# Reshaping a minibinder against a Variovorax DUF202 protein

The target was a DUF202 domain-containing protein from Variovorax, possibly a single domain of it. Its site was a mostly helical, largely hydrophobic surface interspersed with polar residues.

Target sequence: MNAAEVLDAAPESVSGDPAEEYKGVCDFMRLYATLRFYQLALLLGTTGSIITALSSHAVRSSFARAELLKTGGLVISLAFLVMEFRSTTYWHRLRDRGNALAQQLRYLRFPTPSRWNPLTTSGAGFYLHAVVSALWLASLFLRLQPPA

Starting binder, 65 residues: MSKKIDDEFEKLVDDYENGDLEGFLKFFSLYLDVVINGNDSELKIAAKYLAKMFKALKKKYFKIF

The predicted pose of the binder on its target:
Amino acid sequence: MNAAEVLDAAPESVSGDPAEEYKGVCDFMRLYATLRFYQLALLLGTTGSIITALSSHAVRSSFARAELLKTGGLVISLAFLVMEFRSTTYWHRLRDRGNALAQQLRYLRFPTPSRWNPLTTSGAGFYLHAVVSALWLASLFLRLQPPA
Amino acid sequence: MSKKIDDEFEKLVDDYENGDLEGFLKFFSLYLDVVINGNDSELKIAAKYLAKMFKALKKKYFKIF
């Protein structure tokens, strides 16, 4: 078999293989699950850093600096909330495709609980990001009328 | 000094827009430092680039769809 025959056969023989697509779907599901974990760790790390900075002497003596840190916390947590929502949406699309392939291949299917159920990873993650965002927003309201 | 901080923030936002997550972490570190230790003109610069970073984050996540 010469190189031209190998090249011609390989692309066509790989296309449309449901078992190979299933493996790829599962690989991407694992990737997005891992990325969601790292995003959560970054949210908690950045939130902790800002809370520590809010305790510093220079920030405690300056309303403007405190408000900038709280605004930073809100912006960051809202960005992570959007990232969590989108990552979860894409993960669910991958799961649904994987279940279709699993049915075709006679494999066991993934469970499909409601994404909004707070006992699931998807629901708990979304609500955690939402609560963190709401707490940052509330902290700004607590500073709207400071004793000056 | 304010121009140097402005240039550094701009570079870090550009690094993040080009796919460098380390740029985001460096931006956050610089932001905290400027907010804690900077003068009033530097605080305005930090606020400006927080808004730019949020815009960069939004743009980056549109590409997922």
């Amino acid at each position: 078999m010469n190189a031209a025959e190998v090249l011609d056969a390989a692309p066509e023989s790989v296309s449309g293989d449901p078992a190979e697509e299933y493996k790829g779907v599962c690989d991407f599901m694992r990737l997005y699950a891992t990325l969601r974990f790292y995003q959560l760790a970054l949210l908690l790390g950045t939130t902790g850093s800002i809370i520590t900075a809010l305790s510093s002497h220079a920030v405690r003596s300056s309303f403007a600096r405190a408000e900038l840190l709280k605004t930073g916390g809100l912006v960051i947590s809202l960005a992570f909330l959007v990232m969590e929502f989108r990552s979860t949406t894409y993960w669910h699309r991958l799961r649904d495709r994987g279940n279709a392939l699993a049915q075709q291949l006679r494999y066991l299917r993934f469970p499909t609980p409601s994404r909004w159920n707070p006992l699931t990873t998807s629901g708990a993650g979304f609500y955690l990001h939402a609560v963190v965002s709401a707490l940052w927003l509330a902290s700004l309201f607590l500073r709207l009328q400071p004793p000056a | 000094m304010s121009k140097k901080i402005d240039d550094e923030f701009e570079k870090l936002v550009d690094d993040y827009e080009n796919g460098d997550l380390e740029g985001f972490l460096k931006f956050f570190s610089l932001y905290l430092d400027v907010v804690i230790n900077g003068n009033d003109s530097e605080l305005k610069i930090a606020a400006k680039y927080l808004a730019k970073m949020f815009k960069a984050l939004k743009k980056k996540y549109f590409k997922i769809f």

All structures and binding effects were computed, not measured. Each mutant carried two substitutions in the binder and was compared with the reference, the best design up to that point.

## Helices 2 and 3 across the target's face

Carrying aspartate in place of Val35 and phenylalanine in place of Ile36, the binder was predicted to attach far less firmly. No reliable bound structure emerged. Val35 had rested against the target's Arg65, Leu68 and Leu69, and Ile36 against its Ala53. A charge beside leucines, or a ring in a tight space, could have been responsible.

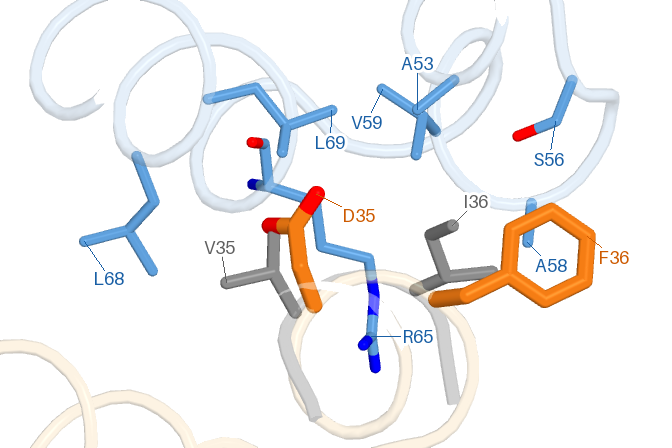
Aspartate in place of Val35 and phenylalanine in place of Ile36, overlaid on the earlier pose near the target's Ala53, Arg65, Leu68 and Leu69, with old side chains gray, new ones orange and target residues blue. Here and below, any dashes link polar atoms that lie close in one sampled model; only those that persist from model to model count as bonds in the text.

Introducing leucine in place of Phe28 and valine in place of Phe65 had little effect on modelled binding, and the reference stood. Leucine still reached the target's Thr46 and Ile76, though not Ser49 or Ile50, while valine let go of its Arg86. New packing by the binder's Tyr16 and Phe24 may have compensated.

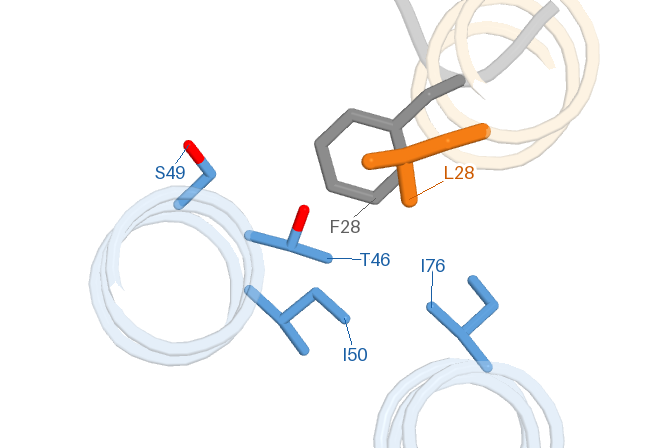
Leucine in place of Phe28, with the target's Thr46, Ser49, Ile50 and Ile76.

With serine in place of Leu50 and phenylalanine in place of Tyr61, computed affinity declined. Leucine had covered the target's Thr71, Gly72 and Val75, a patch that small, polar serine left bare. Phenylalanine kept tyrosine's contact with the target's Met83 but not with Arg86. Either loss could have mattered.

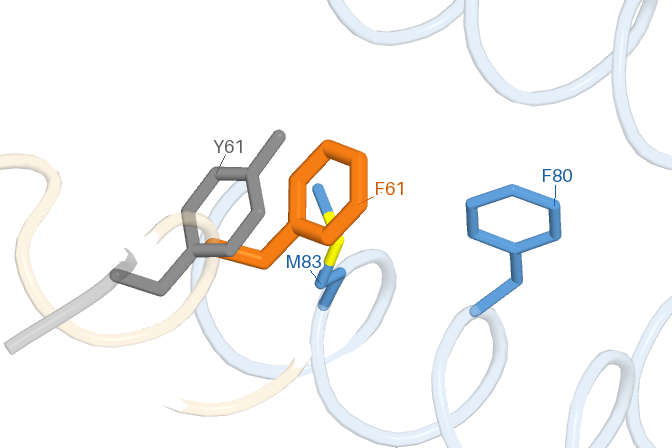
Phenylalanine in place of Tyr61, superposed near the target's Phe80 and Met83.

For proline in place of Ile36 and arginine in place of Leu43, the predicted outlook was strongly negative. The complex could not be modelled with confidence. Proline may have distorted the helix end whose backbone hydrogen-bonded to the target's Arg65, while arginine brought a like charge to where Leu43 had met that residue and Leu68.

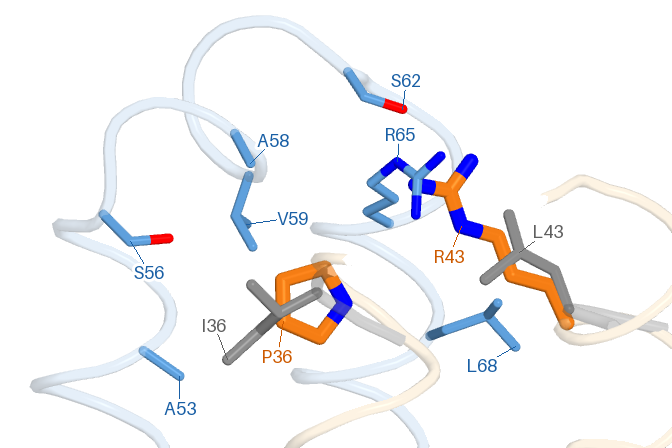
Proline in place of Ile36 and arginine in place of Leu43, overlaid near the target's Ala53, Arg65 and Leu68.

## The rim and the C-terminal loop

Given glutamate in place of Asn37 and tryptophan in place of Phe62, the binder was expected to hold about as firmly, leaving the reference unchanged. Like asparagine, glutamate only grazed the target's Arg65, despite its complementary charge. Tryptophan gave up phenylalanine's contact with the target's Arg86, apparently at little cost.

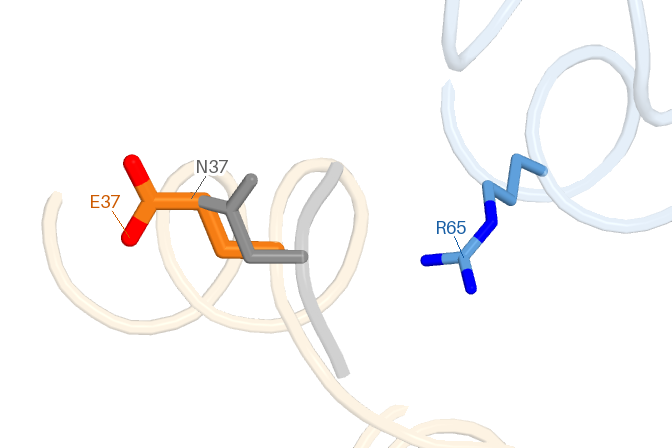
Glutamate in place of Asn37, beside the target's Arg65.

Tryptophan in place of Tyr61, together with glutamine in place of Phe65, improved predicted binding, and this mutant became the reference. Both old rings had leaned on the target's Arg86. Tryptophan instead lay against its Val82 and Phe85, while glutamine made no lasting contact. The binder's Phe24 also gained the target's Phe80 and Met83, and its Leu25 reached the target's Leu42, so broader hydrophobic burial was a plausible explanation.

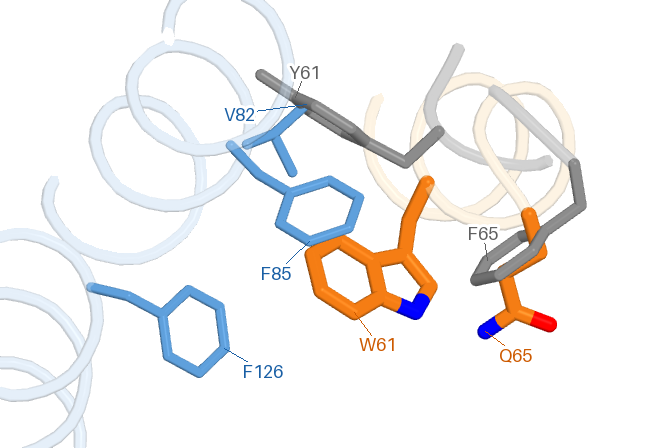
Tryptophan in place of Tyr61 and glutamine in place of Phe65, superposed near the target's Val82, Phe85 and Phe126.

## The middle of the interface and its flanks

With methionine in place of Phe28 and isoleucine in place of Tyr31, affinity in silico fell sharply. There was no dependable pose. Phe28 had packed against the target's Thr46, Ile50 and Ile76, and Tyr31 against its Leu68 and Gly72, also hydrogen-bonding to the Leu68 backbone. Since leucine had been tolerated at binder position 28, losing tyrosine seemed the likelier cause.

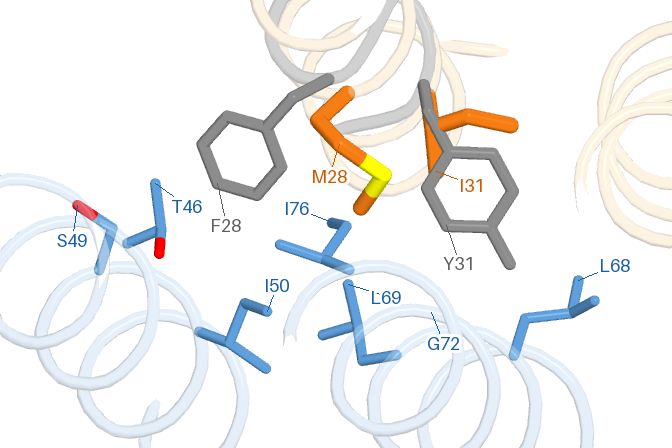
Methionine in place of Phe28 and isoleucine in place of Tyr31, overlaid near the target's Thr46, Ile50, Leu68, Gly72 and Ile76.

The modelled outlook for arginine in place of Leu21 and lysine in place of Leu43 was very poor. Again no binding arrangement was convincing. Leu21 had touched the target's Met83, and Leu43 its Arg65 and Leu68. Both substitutions put positive charge on hydrophobic contacts near target arginines, which probably discouraged docking.

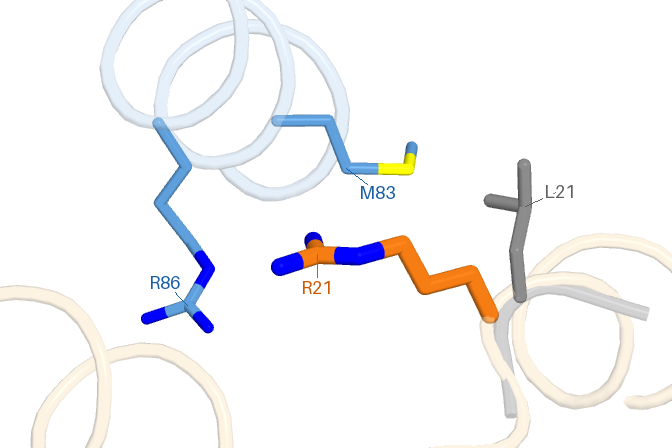
Arginine in place of Leu21, overlaid near the target's Met83 and Arg86.

Bearing histidine in place of Phe28 and phenylalanine in place of Leu50, the binder was predicted to grip much more weakly. Histidine kept the target's Thr46 and Ile50, lost Ile76 and hydrogen-bonded to Ser49. Phenylalanine retained the target's Gly72 and Val75 but lost Thr71. The binder shifted, its Leu21 and Phe24 leaving the target's Met83.

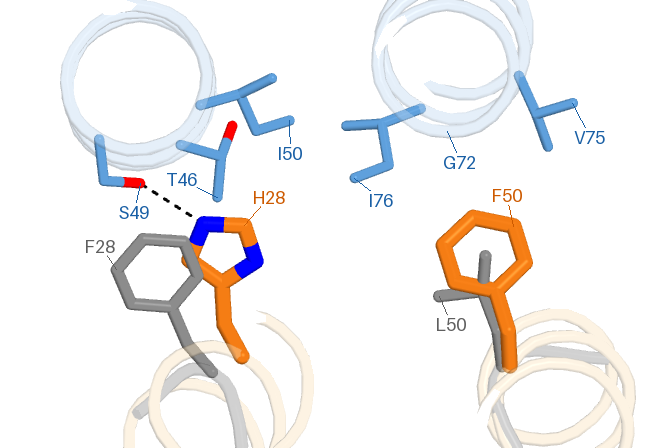
Histidine in place of Phe28 and phenylalanine in place of Leu50, superposed near the target's Thr46, Ser49, Ile50, Gly72 and Val75.

Combining histidine in place of Phe28 with alanine in place of Val35 strengthened computed binding and gave a new reference. Histidine again hydrogen-bonded to the target's Ser49, and the pose shifted, bringing the binder's Leu32 onto the target's Ser49 and Ile50. Alanine shed valine's packing on the target's Arg65 and Leu68 but kept Leu69 and the backbone bond to Arg65. Histidine behaved alike in both mutants, suggesting that phenylalanine at binder position 50 had been a liability, that alanine helped, or both.

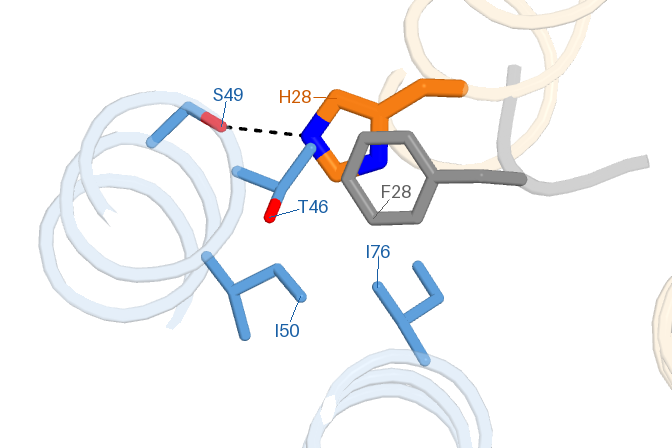
Histidine in place of Phe28, with the target's Thr46, Ser49, Ile50 and Ile76.

With tryptophan in place of Tyr31 and asparagine in place of Trp61, predicted affinity rose, and this mutant took over as the reference. The larger ring gave up tyrosine's hydrogen bond but added the target's Ile50 and Leu69 to Leu68 and Gly72. Asparagine traded packing on the target's Ala79, Val82 and Met83 for hydrogen bonds to Arg86 and Ser87. The backbones of the binder's Lys58 and Lys60 also bonded to that arginine. Better central burial and polar pairing at the edge may both have contributed.

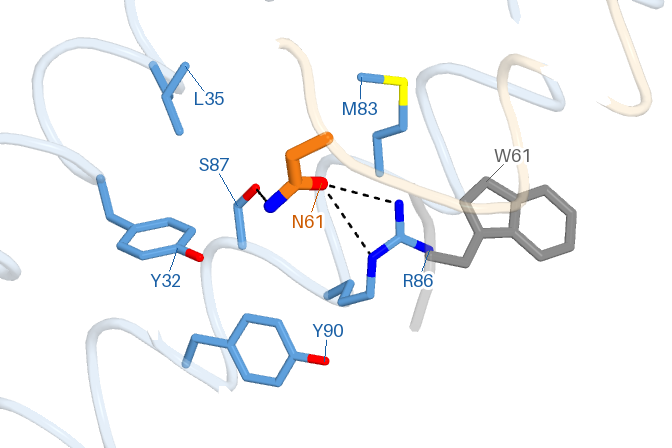
Asparagine in place of Trp61, superposed near the target's Met83, Arg86, Ser87 and Tyr90.

## Helix 3 and the neighboring contacts

For leucine in place of Ile45 and valine in place of Leu57, the computed outlook was negative. Neither side chain at binder position 45 touched the target consistently. Valine kept the target's Ala79 and added Met83, but the binder's Lys58 and Lys60 lost their bonds to the target's Arg86, and its Phe62 left the target's Leu42. A disturbed loop may explain the decline.

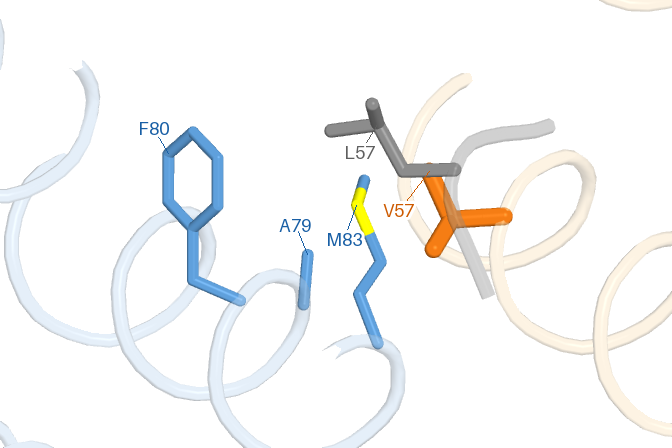
Valine in place of Leu57, with the target's Ala79, Phe80 and Met83.

Carrying alanine in place of His28 and tryptophan in place of Leu50, the binder was expected to attach far more loosely. No trustworthy pose was found. Alanine could not supply histidine's bond to the target's Ser49, and tryptophan may have been too bulky where leucine had fitted against the target's Thr71, Gly72, Val75 and Ile76.

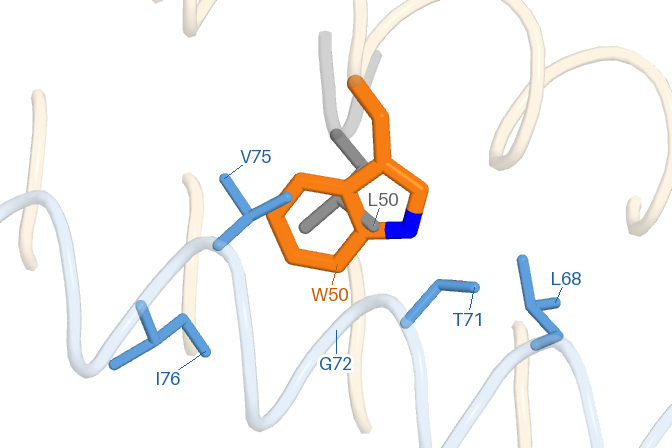
Tryptophan in place of Leu50, with the target's Leu68, Thr71, Gly72, Val75 and Ile76.

Isoleucine in place of Leu12, paired with valine in place of Leu57, left predicted binding about the same, and the reference was retained. Binder position 12 stayed clear of the interface. Valine touched the target's Ala79, Val82 and Met83, and this time the binder's Lys58 kept its bond to the target's Arg86. Valine thus seemed tolerable, though the contacts did not fully explain why its two mutants differed.

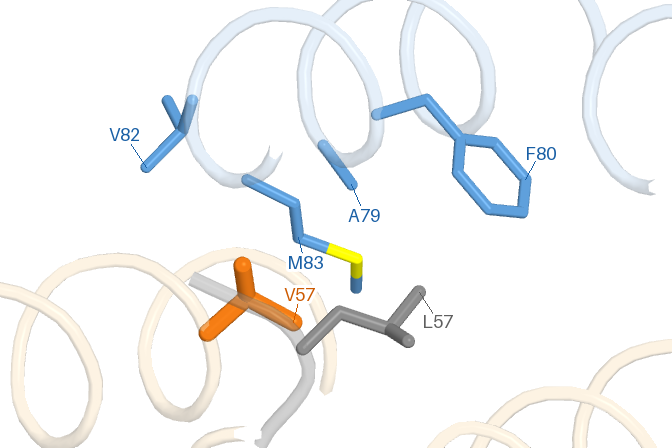
Valine in place of Leu57, with the target's Ala79, Phe80, Val82 and Met83.

With histidine in place of Ala35 and tyrosine in place of Phe62, modelled affinity dropped steeply. Histidine preserved alanine's contacts, and the binder's Asp40 gained a salt bridge to the target's Arg65, but the binder's Ile36 lost its backbone bond there. Phe62, by now nestled against the target's Leu42, Phe80 and Met83, gave way to a tyrosine that only brushed the target's Tyr32 and Arg86. Its hydroxyl may have suited that hydrophobic patch poorly.

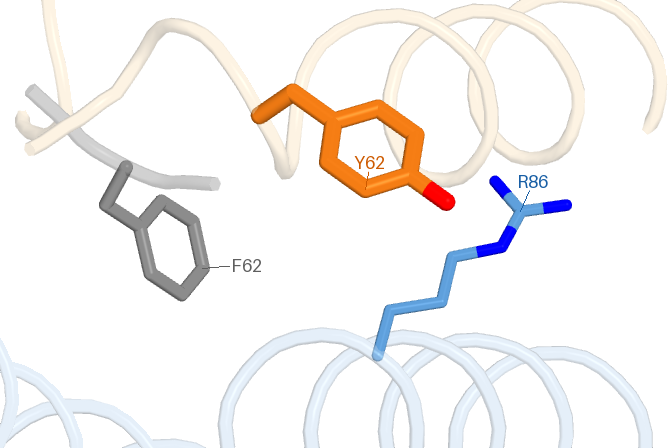
Tyrosine in place of Phe62, superposed near the target's Arg86.

The predicted outlook for phenylalanine in place of Ile36 and methionine in place of Phe62 was strongly unfavorable. The binder could not be placed with any certainty. Phenylalanine may again have crowded the target's Ala53, while flexible methionine may have filled the patch at its Leu42, Phe80 and Met83 less well than a ring.

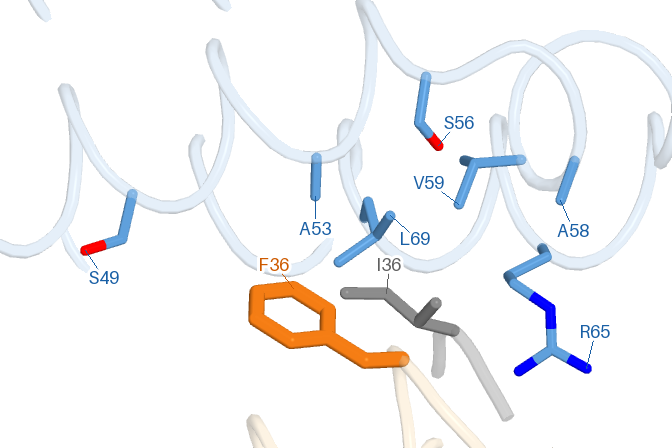
Phenylalanine in place of Ile36, with the target's Ser49, Ala53, Val59, Arg65 and Leu69.

## What the target asked of a binder

The best design carried His28, Trp31, Ala35, Asn61 and Gln65. It was predicted to bind far better than the starting binder, with a confidently modelled interface.

Final sequence: MSKKIDDEFEKLVDDYENGDLEGFLKFHSLWLDVAINGNDSELKIAAKYLAKMFKALKKKNFKIQ

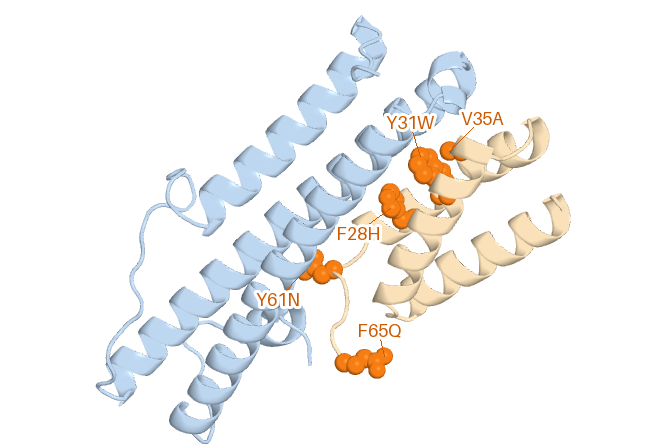
The final complex, with the target pale blue, the binder pale orange and side chains that differ from the start as orange spheres.

Because substitutions came in pairs, individual preferences remained inferences. The predictions favored a hydrophobic center, with binder Trp31 spanning the target's Ile50, Leu68, Leu69 and Gly72, and medium-sized Leu50 over its Gly72 and Val75. On one flank they favored small Ala35 and aliphatic Ile36 and Leu43 around the target's Arg65, which hydrogen-bonded to the binder's backbone. On the other, binder Phe24 and Phe62 covered the target's Phe80. Polar side chains suited places that offered partners: binder His28 at the target's Ser49, and binder Asn61 at its Arg86 and Ser87.

The predictions disfavored mutants with positive charge at binder positions 21 or 43, aspartate or histidine at 35, proline or phenylalanine at 36, isoleucine at 31, and serine or a large ring at 50. Once Phe62 had settled on its hydrophobic patch, they favored keeping it.